A phenylalanine in a loop near the target's C-terminus offers an aromatic surface beside a β-strand that a binder can pair with. The target is a Burkholderiales protein annotated as polyketide cyclase / dehydrase and lipid transport, possibly a single domain of it. The binder is a 63-residue minibinder.

Target sequence: MELVKASGIAASTVIAVGPSKATDTVYHIHPTFNKLCIELNPHSQAVEILPALQSELRLHQIESRIYEAGTGGNNCEIWLHYVAYIEWAIPPFTNEYKTYLTTANLTLRNADGKVLSRSSYSLDPVYGMGKWSSMRSKIAPAVTAIVTGFEN

Starting binder sequence: SERYIKVRKRDAIVVFRHLKARFGLSYVRTPRDGTVYFYFEDVTDEQFERAKARAREVERELQ

The predicted pose of the binder on its target:
């Protein structure tokens, strides 16, 4: 019985509702790869998504480099395109507006522009569970889904 | 025009491993309903029937 250990961990995880989920996953059969290029999206509202994407990709043994749109040229066989949406709210026990990720759409494409896979993160619109979870924890399942093809 | 097999989410990874290399599996889609759809493009009717039969066999082993 591990009740004593859970009390300390529970204090740090009380605001975590559980892992986020990937949704709307499509995965086309394609060869494996160990590197890709991320196209910077200047219209995305969540700049911190880029380090989170790279960190999660590295857990899948995939190296990545970030390129401005229209750059990268013939150096890239696989591209990751992302769109991220944020909202504003006042977190519990605070008095300032903070941003939180509501939606992230992730698409892998080959050099010809064909979709290899895509998946999404969406905050539950009704319950808002996991609203204040970290960027990494929110997108991790969607990164896994675009790499492996499967949702938890 | 769309040839597909529905697979329960809990079985999908195992079925995928058995089908991806040999049966003309083209892509996989996971809508929100807990069902995974395996799509087969550019296969003959005979090839598709073999893929379905193999998937059913794998599912029986998983129960």
């Amino acid at each position: 019985m591990e009740l004593v250990k859970a009390s300390g961990i529970a204090a740090s995880t009380v605001i975590a509702v559980g892992p986020s989920k990937a949704t709307d996953t499509v995965y086309h059969i394609h060869p494996t790869f160990n590197k890709l290029c991320i196209e910077l999206n200047p219209h995305s509202q969540a700049v911190e998504i880029l380090p989170a994407l790279q960190s999660e990709l590295r857990l899948h043994q995939i190296e990545s480099r970030i390129y401005e749109a229209g750059t990268g040229g013939n150096n890239c066989e696989i591209w990751l395109h992302y769109v991220a949406y944020i909202e504003w709210a006042i977190p519990p026990f605070t008095n300032e507006y903070k941003t939180y990720l509501t939606t992230a759409n992730l698409t892998l494409r080959n050099a010809d522009g064909k979709v290899l896979s895509r998946s999404s993160y969406s905050l539950d619109p009704v319950y808002g569970m996991g609203k204040w979870s970290s960027m990494r924890s929110k997108i991790a399942p969607a990164v896994t889904a675009i790499v492996t093809g499967f949702e938890n | 025009s769309e040839r597909y097999i529905k697979v329960r989410k809990r079985d999908a990874i195992v079925v995928f491993r058995h089908l991806k290399a040999r049966f003309g599996l083209s892509y996989v889609r996971t809508p929100r309903d807990g069902t995974v759809y395996f799509y087969f493009e550019d296969v003959t009717d005979e090839q598709f029937e073999r893929a379905k039969a193999r998937a059913r066999e794998v599912e029986r082993e998983l129960q």

Every structure and binding effect here is computed, and none is measured.

Initially, the binder's second strand forms backbone hydrogen bonds with target Thr25, Tyr27 and Ile29, while its first helix rests against target Phe150. Each design mutates the template, meaning the best binder so far.

## Design 1

What is the verdict on p.Ser26Leu?

Prediction: Detrimental. Binder Ser26, in the second strand, shares a backbone hydrogen bond with target Ile29. Leucine could make that bond too, yet no reliable complex emerges, so its greasy bulk may be unwelcome here.

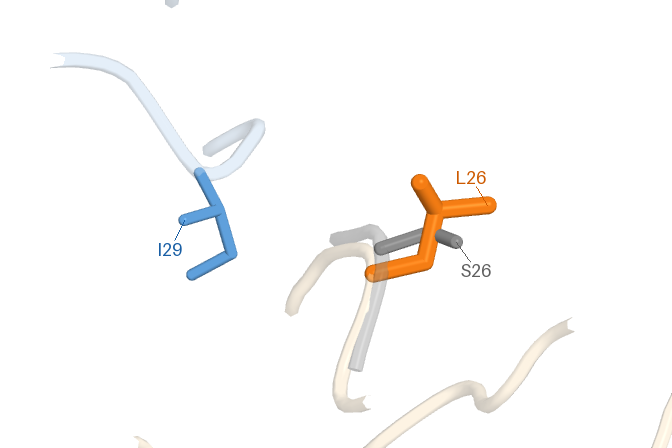
The p.Ser26Leu site beside target Ile29, with the old side chain gray, the new one orange and target residues blue. In every panel, a dashed line is a polar contact in that particular model; only those that persist from model to model count as bonds in the text.

## Design 2

Would p.Arg32Gln hurt how the binder sticks to the target?

Prediction: No, likely no real effect. Binder loop residue Arg32 only grazes target Asp24, so there is apparently little to lose. Glutamine finds no lasting partner, and binder Leu25 slips off target Ile29. The template stays.

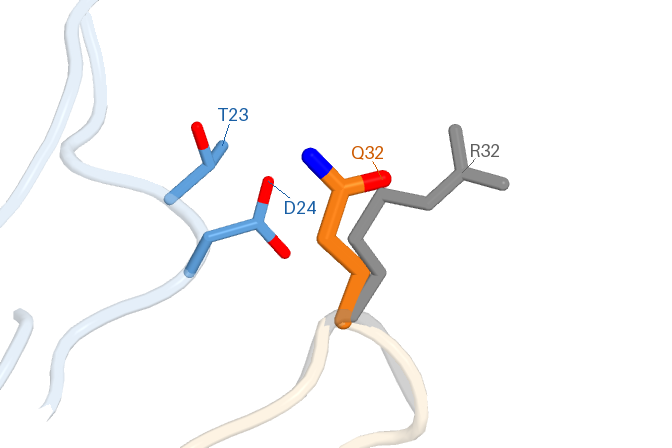
The p.Arg32Gln site with target Thr23 and Asp24.

## Design 3

Does p.Phe16Ile gain or lose affinity compared with the template?

Prediction: It loses a great deal. From the first helix, binder Phe16 lies against both Ile29 and Phe150 of the target. With isoleucine, the binding mode becomes uncertain, suggesting that a shorter, branched side chain cannot span the two.

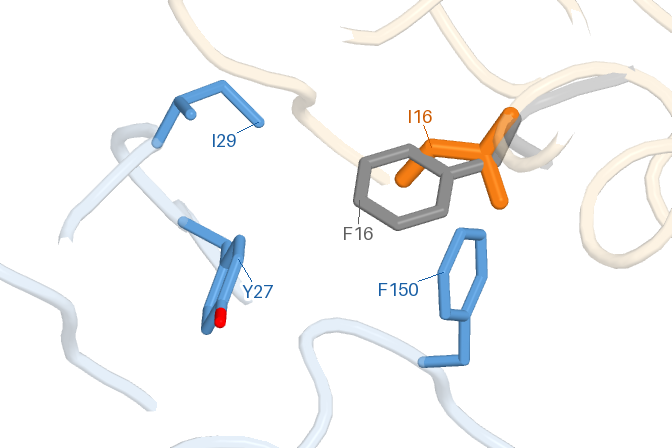
The p.Phe16Ile variant overlaid on the template's pose, with target Tyr27, Ile29 and Phe150.

## Design 4

Would p.Leu25Lys hurt the binder's grip?

Prediction: Yes, it would weaken binding severely. Binder Leu25, in the loop before the second strand, nestles against target Ile29. The lysine variant has no dependable placement, plausibly because a long, charged side chain suits this snug hydrophobic contact poorly.

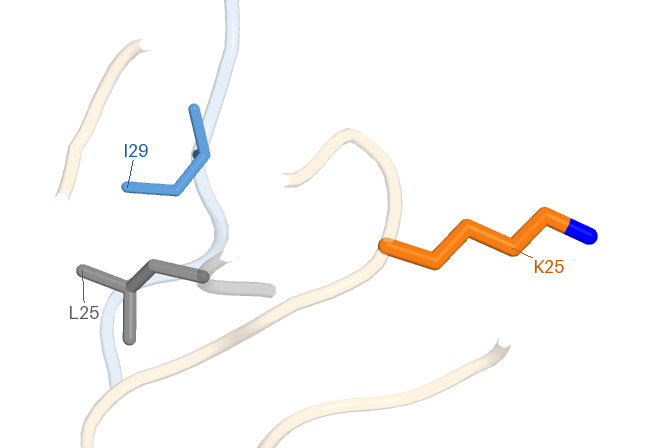
The p.Leu25Lys variant overlaid on the template's pose, with target Ile29.

## Design 5

What is the verdict on p.Arg29Lys?

Prediction: Neutral. Binder Arg29 reaches from the second strand to lie against target Val26, and lysine does likewise. Both have a flexible hydrocarbon stem and a positive tip, which probably makes them interchangeable. The template keeps arginine.

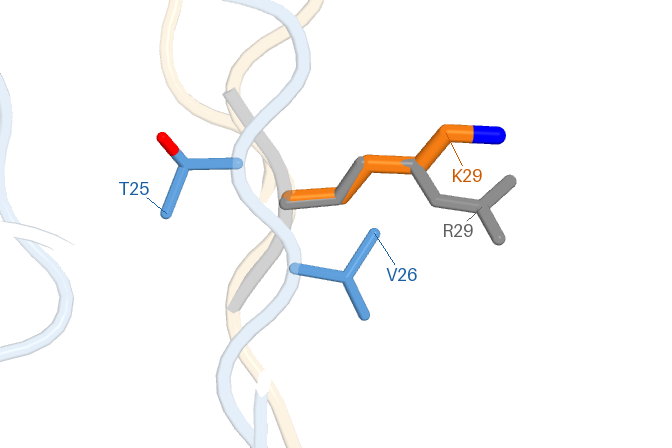
The p.Arg29Lys site with target Thr25 and Val26, the old binder overlaid on the new pose.

## Design 6

Would p.Arg29Leu hurt how the binder sticks?

Prediction: Yes, badly. Leucine might seem a natural partner for target Val26, but arginine's contact gives way to an uncertain complex. Since lysine is tolerated, the position may need a long, flexible side chain with a charged end.

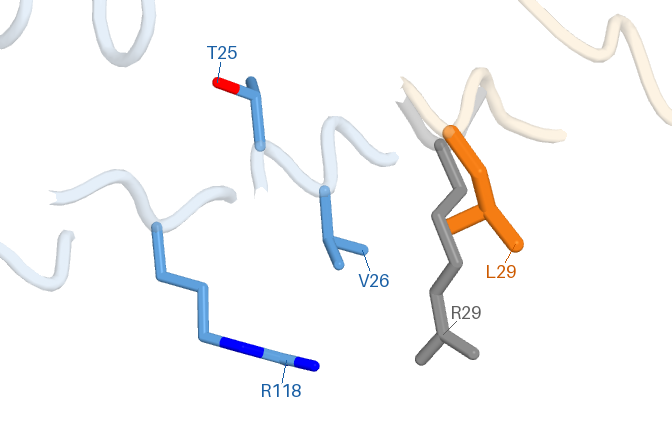
The p.Arg29Leu site with target Thr25, Val26 and Arg118.

## Design 7

Does p.Ala12Val gain or lose affinity?

Prediction: Neither; affinity is conserved. Either residue touches target Phe150 from the first helix, and binder Arg32 now settles against target Asp24. The extra methyl groups seem to fit without adding much, so alanine stays.

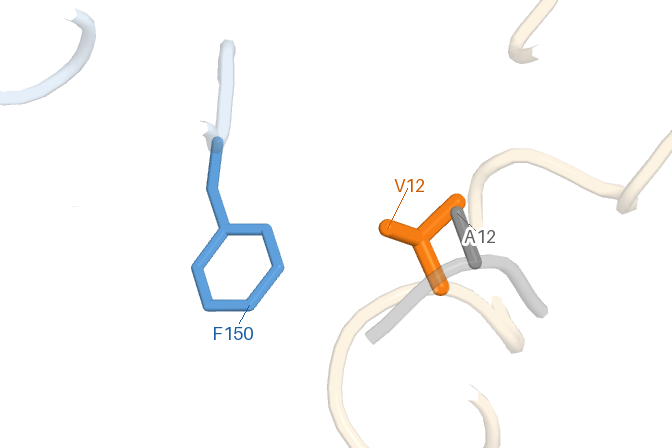
The p.Ala12Val site with target Phe150.

## Design 8

Would p.Ile13Leu hurt the binder's grip?

Prediction: No, binding should hold steady. Leucine preserves isoleucine's hydrophobic contact between the first helix and target Phe150. Binder Val28 and Phe38 also reach that ring, without evident benefit. The template is unchanged.

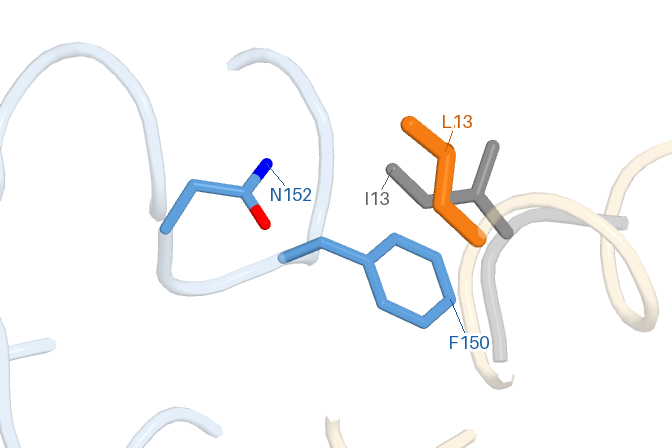
The p.Ile13Leu site with target Phe150 and Asn152.

## Design 9

What is the verdict on p.Ile13Tyr?

Prediction: Neutral. Tyrosine takes over isoleucine's contact with target Phe150, and binder Arg32 meets target Asp24. There appears to be room for a ring but no reward for it, so isoleucine remains.

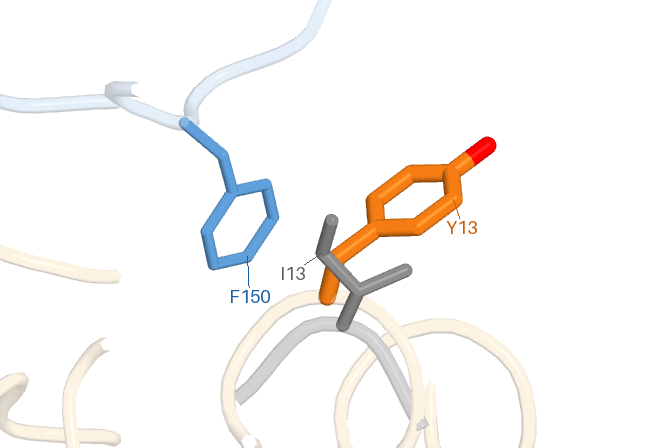
The p.Ile13Tyr site with target Phe150.

## Design 10

Would p.Thr30Trp hurt how the binder sticks?

Prediction: No, it should help, actually. In the second strand, binder Thr30 makes a backbone hydrogen bond with target Thr25 and touches target Glu151. Tryptophan keeps both, adds packing against target Thr25 and Phe150, and hydrogen-bonds to the backbone of target Gly149.

The broad indole, with its hydrogen-bond donor, apparently outweighs the losses: binder Lys9 gives up its packing and salt bridge with target Glu151, and binder Ala12 leaves target Phe150. This design becomes the template.

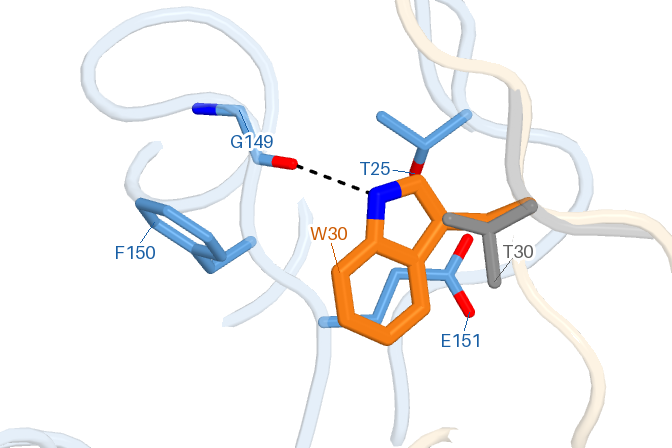
The p.Thr30Trp site with target Thr25, Gly149, Phe150 and Glu151, the old binder overlaid on the new pose.

## Design 11

Does p.Arg29Phe gain or lose affinity?

Prediction: It loses heavily. Phenylalanine retains arginine's contact with target Val26 and also touches target Asp24. A nonpolar ring is probably a poor neighbor for that carboxylate and, like leucine, lacks the positive tip of arginine and lysine.

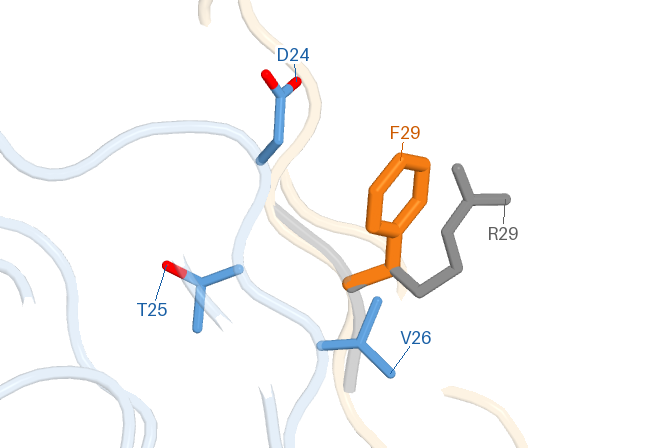
The p.Arg29Phe site with target Asp24, Thr25 and Val26.

## Design 12

Would p.Gly24Pro hurt the binder's grip?

Prediction: No, it would improve it. Neither residue at this binder loop position makes lasting contact with the target, though binder Lys9 regains its salt bridge to target Glu151. Proline may stiffen the loop leading into the pairing strand. The mutation joins the template.

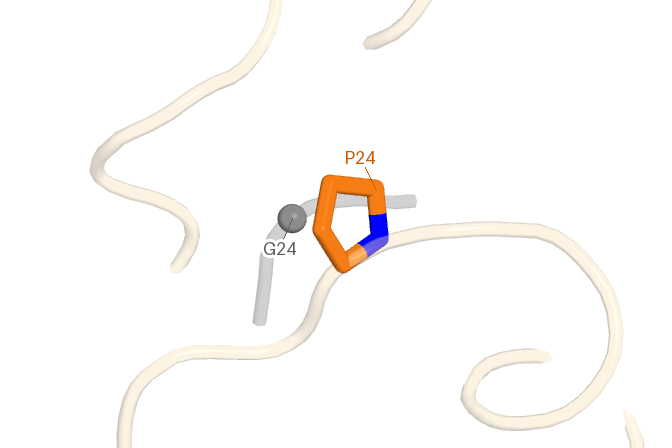
The p.Gly24Pro site, with no target residue close enough to show.

## Design 13

What is the verdict on p.Ile13Ala?

Prediction: Neutral. Even alanine touches target Phe150, although binder Arg32 loses its packing against target Asp24. Side-chain size seems to matter little at position 13, and the template keeps isoleucine.

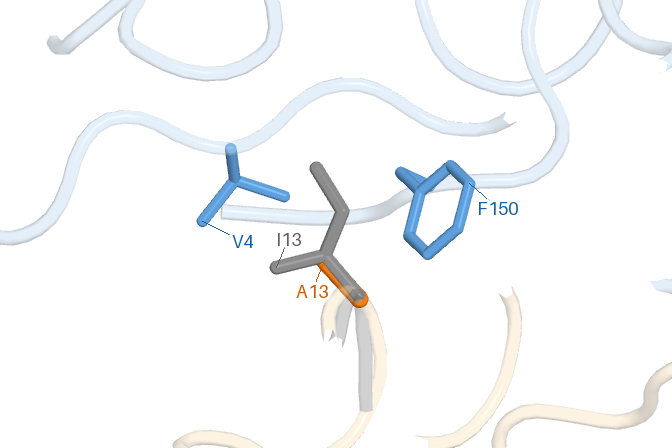
The p.Ile13Ala site with target Val4 and Phe150, the old binder overlaid on the new pose.

## Design 14

Would p.Glu57Arg hurt how the binder sticks?

Prediction: No, it should help. This position in the binder's second helix has no consistent target partner before or after. Binder Phe16 gains a contact with target Tyr27, but how the charge reversal might cause that is unclear. The mutation is carried forward.

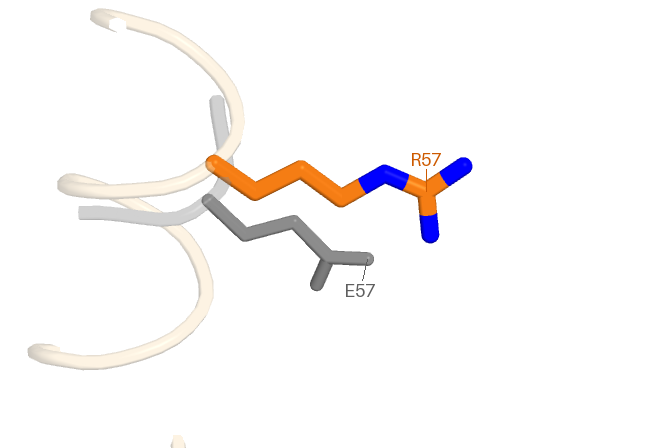
The p.Glu57Arg site, with no target residue close enough to show.

## Design 15

Does p.Arg32Leu gain or lose affinity?

Prediction: It loses substantially. In this template, binder Arg32 lies against target Asp24 and forms a salt bridge with it. Leucine touches target Thr23 instead, and binder Arg29 ends up near the like-charged target Arg118. Glutamine may have been tolerated earlier because it is polar, or because that template lacked the bridge.

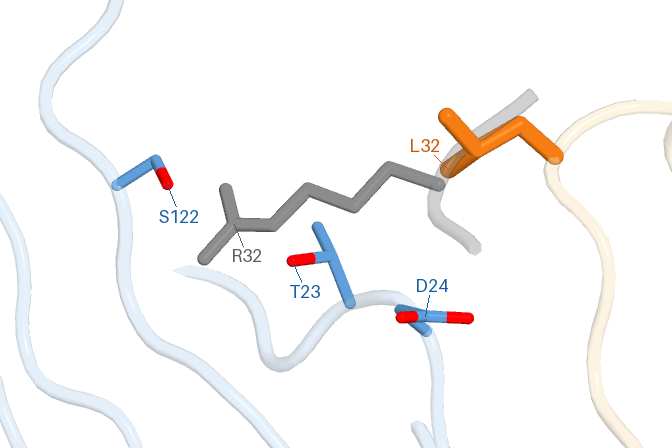
The p.Arg32Leu site with target Thr23, Asp24 and Ser122.

## Design 16

Would p.Ile13Leu hurt the grip of the current template?

Prediction: No, binding should again hold steady. Leucine replaces isoleucine against target Phe150, while binder Phe16 parts from target Tyr27. The two similar side chains seem equally suitable, and the template stands.

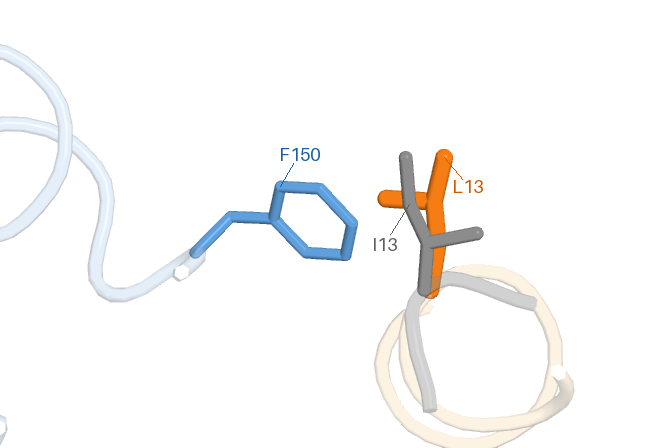
The p.Ile13Leu site with target Phe150.

## Design 17

What is the verdict on p.Pro31Ala?

Prediction: Beneficial. Neither residue steadily touches the target, so contacts do not explain the gain. Removing proline's constraint might let the second strand sit more comfortably between binder Trp30 and Arg32. This design becomes the template.

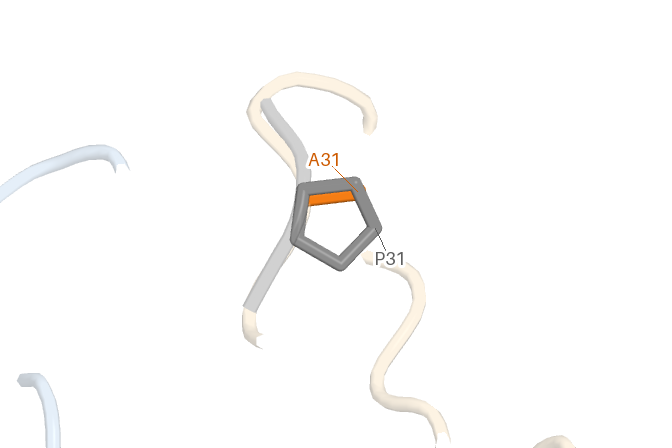
The p.Pro31Ala site, with no target residue close enough to show.

## Design 18

Would p.Leu25Tyr hurt how the binder sticks?

Prediction: Yes, greatly. Tyrosine still touches target Ile29, and binder Val28 gains packing against target Tyr27. However, binder Phe16 loses both those target residues, and binder Lys9 stops packing against target Glu151. The larger ring may crowd Phe16; as with lysine, leucine's compact hydrophobic shape seems hard to replace.

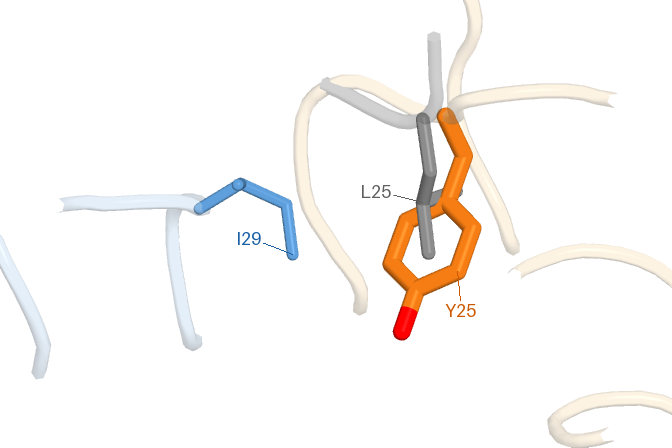
The p.Leu25Tyr site with target Ile29.

## Design 19

Does p.Tyr27Leu gain or lose affinity?

Prediction: It loses affinity. Leucine keeps the contact that binder Tyr27 makes from the second strand to target His28. Yet binder Phe16 loses target Tyr27 and Gly149, and binder Lys9 no longer packs against target Glu151. A flat ring against the histidine may help hold the interface in position.

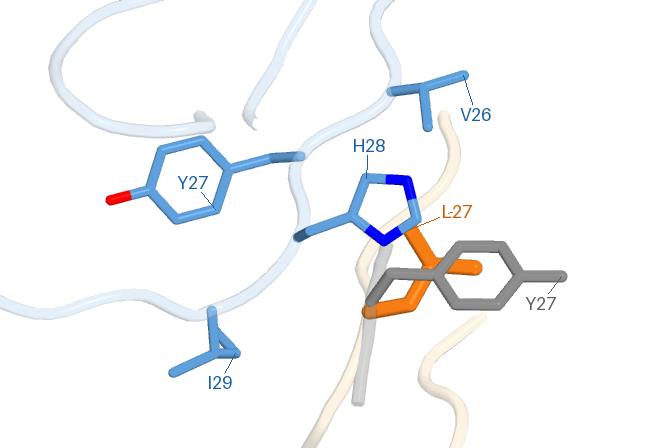
The p.Tyr27Leu site with target Val26, Tyr27, His28 and Ile29.

## What the target wants

The best binder is design 17, carrying p.Gly24Pro/p.Thr30Trp/p.Pro31Ala/p.Glu57Arg. It is predicted to bind far better than the starting design, with a confidently modelled interface.

Final binder sequence: SERYIKVRKRDAIVVFRHLKARFPLSYVRWARDGTVYFYFEDVTDEQFERAKARARRVERELQ

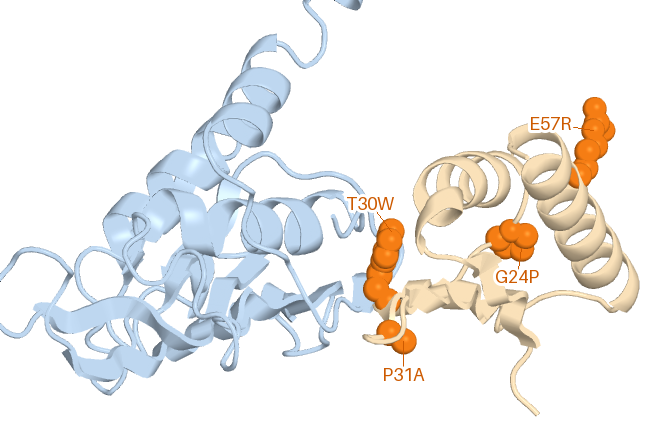
The final complex, with the target pale blue, the binder pale orange and the mutated side chains as orange spheres.

The predictions favor a strand whose backbone pairs binder Ser26, Val28 and Trp30 with target Ile29, Tyr27 and Thr25, respectively. Large aromatics on the binder appear to anchor it: Trp30 against the target's Gly149–Glu151 loop, and Phe16 across target Tyr27, Ile29, Gly149 and Phe150. They also favor a compact leucine at binder position 25 against target Ile29, and tyrosine at binder position 27 against target His28.

Positive side chains complete the modelled interface. Binder Lys9 and Arg32 form salt bridges with target Glu151 and Asp24, while arginine or lysine at binder position 29 lies along target Val26. Binder positions 12 and 13 tolerate the substitutions tried, and Pro24, Ala31 and Arg57 appear to help indirectly.

The predictions argue against nonpolar replacements at binder positions 26, 29 and 32, lysine or tyrosine at 25, and trading the rings at 16 and 27 for branched aliphatic side chains.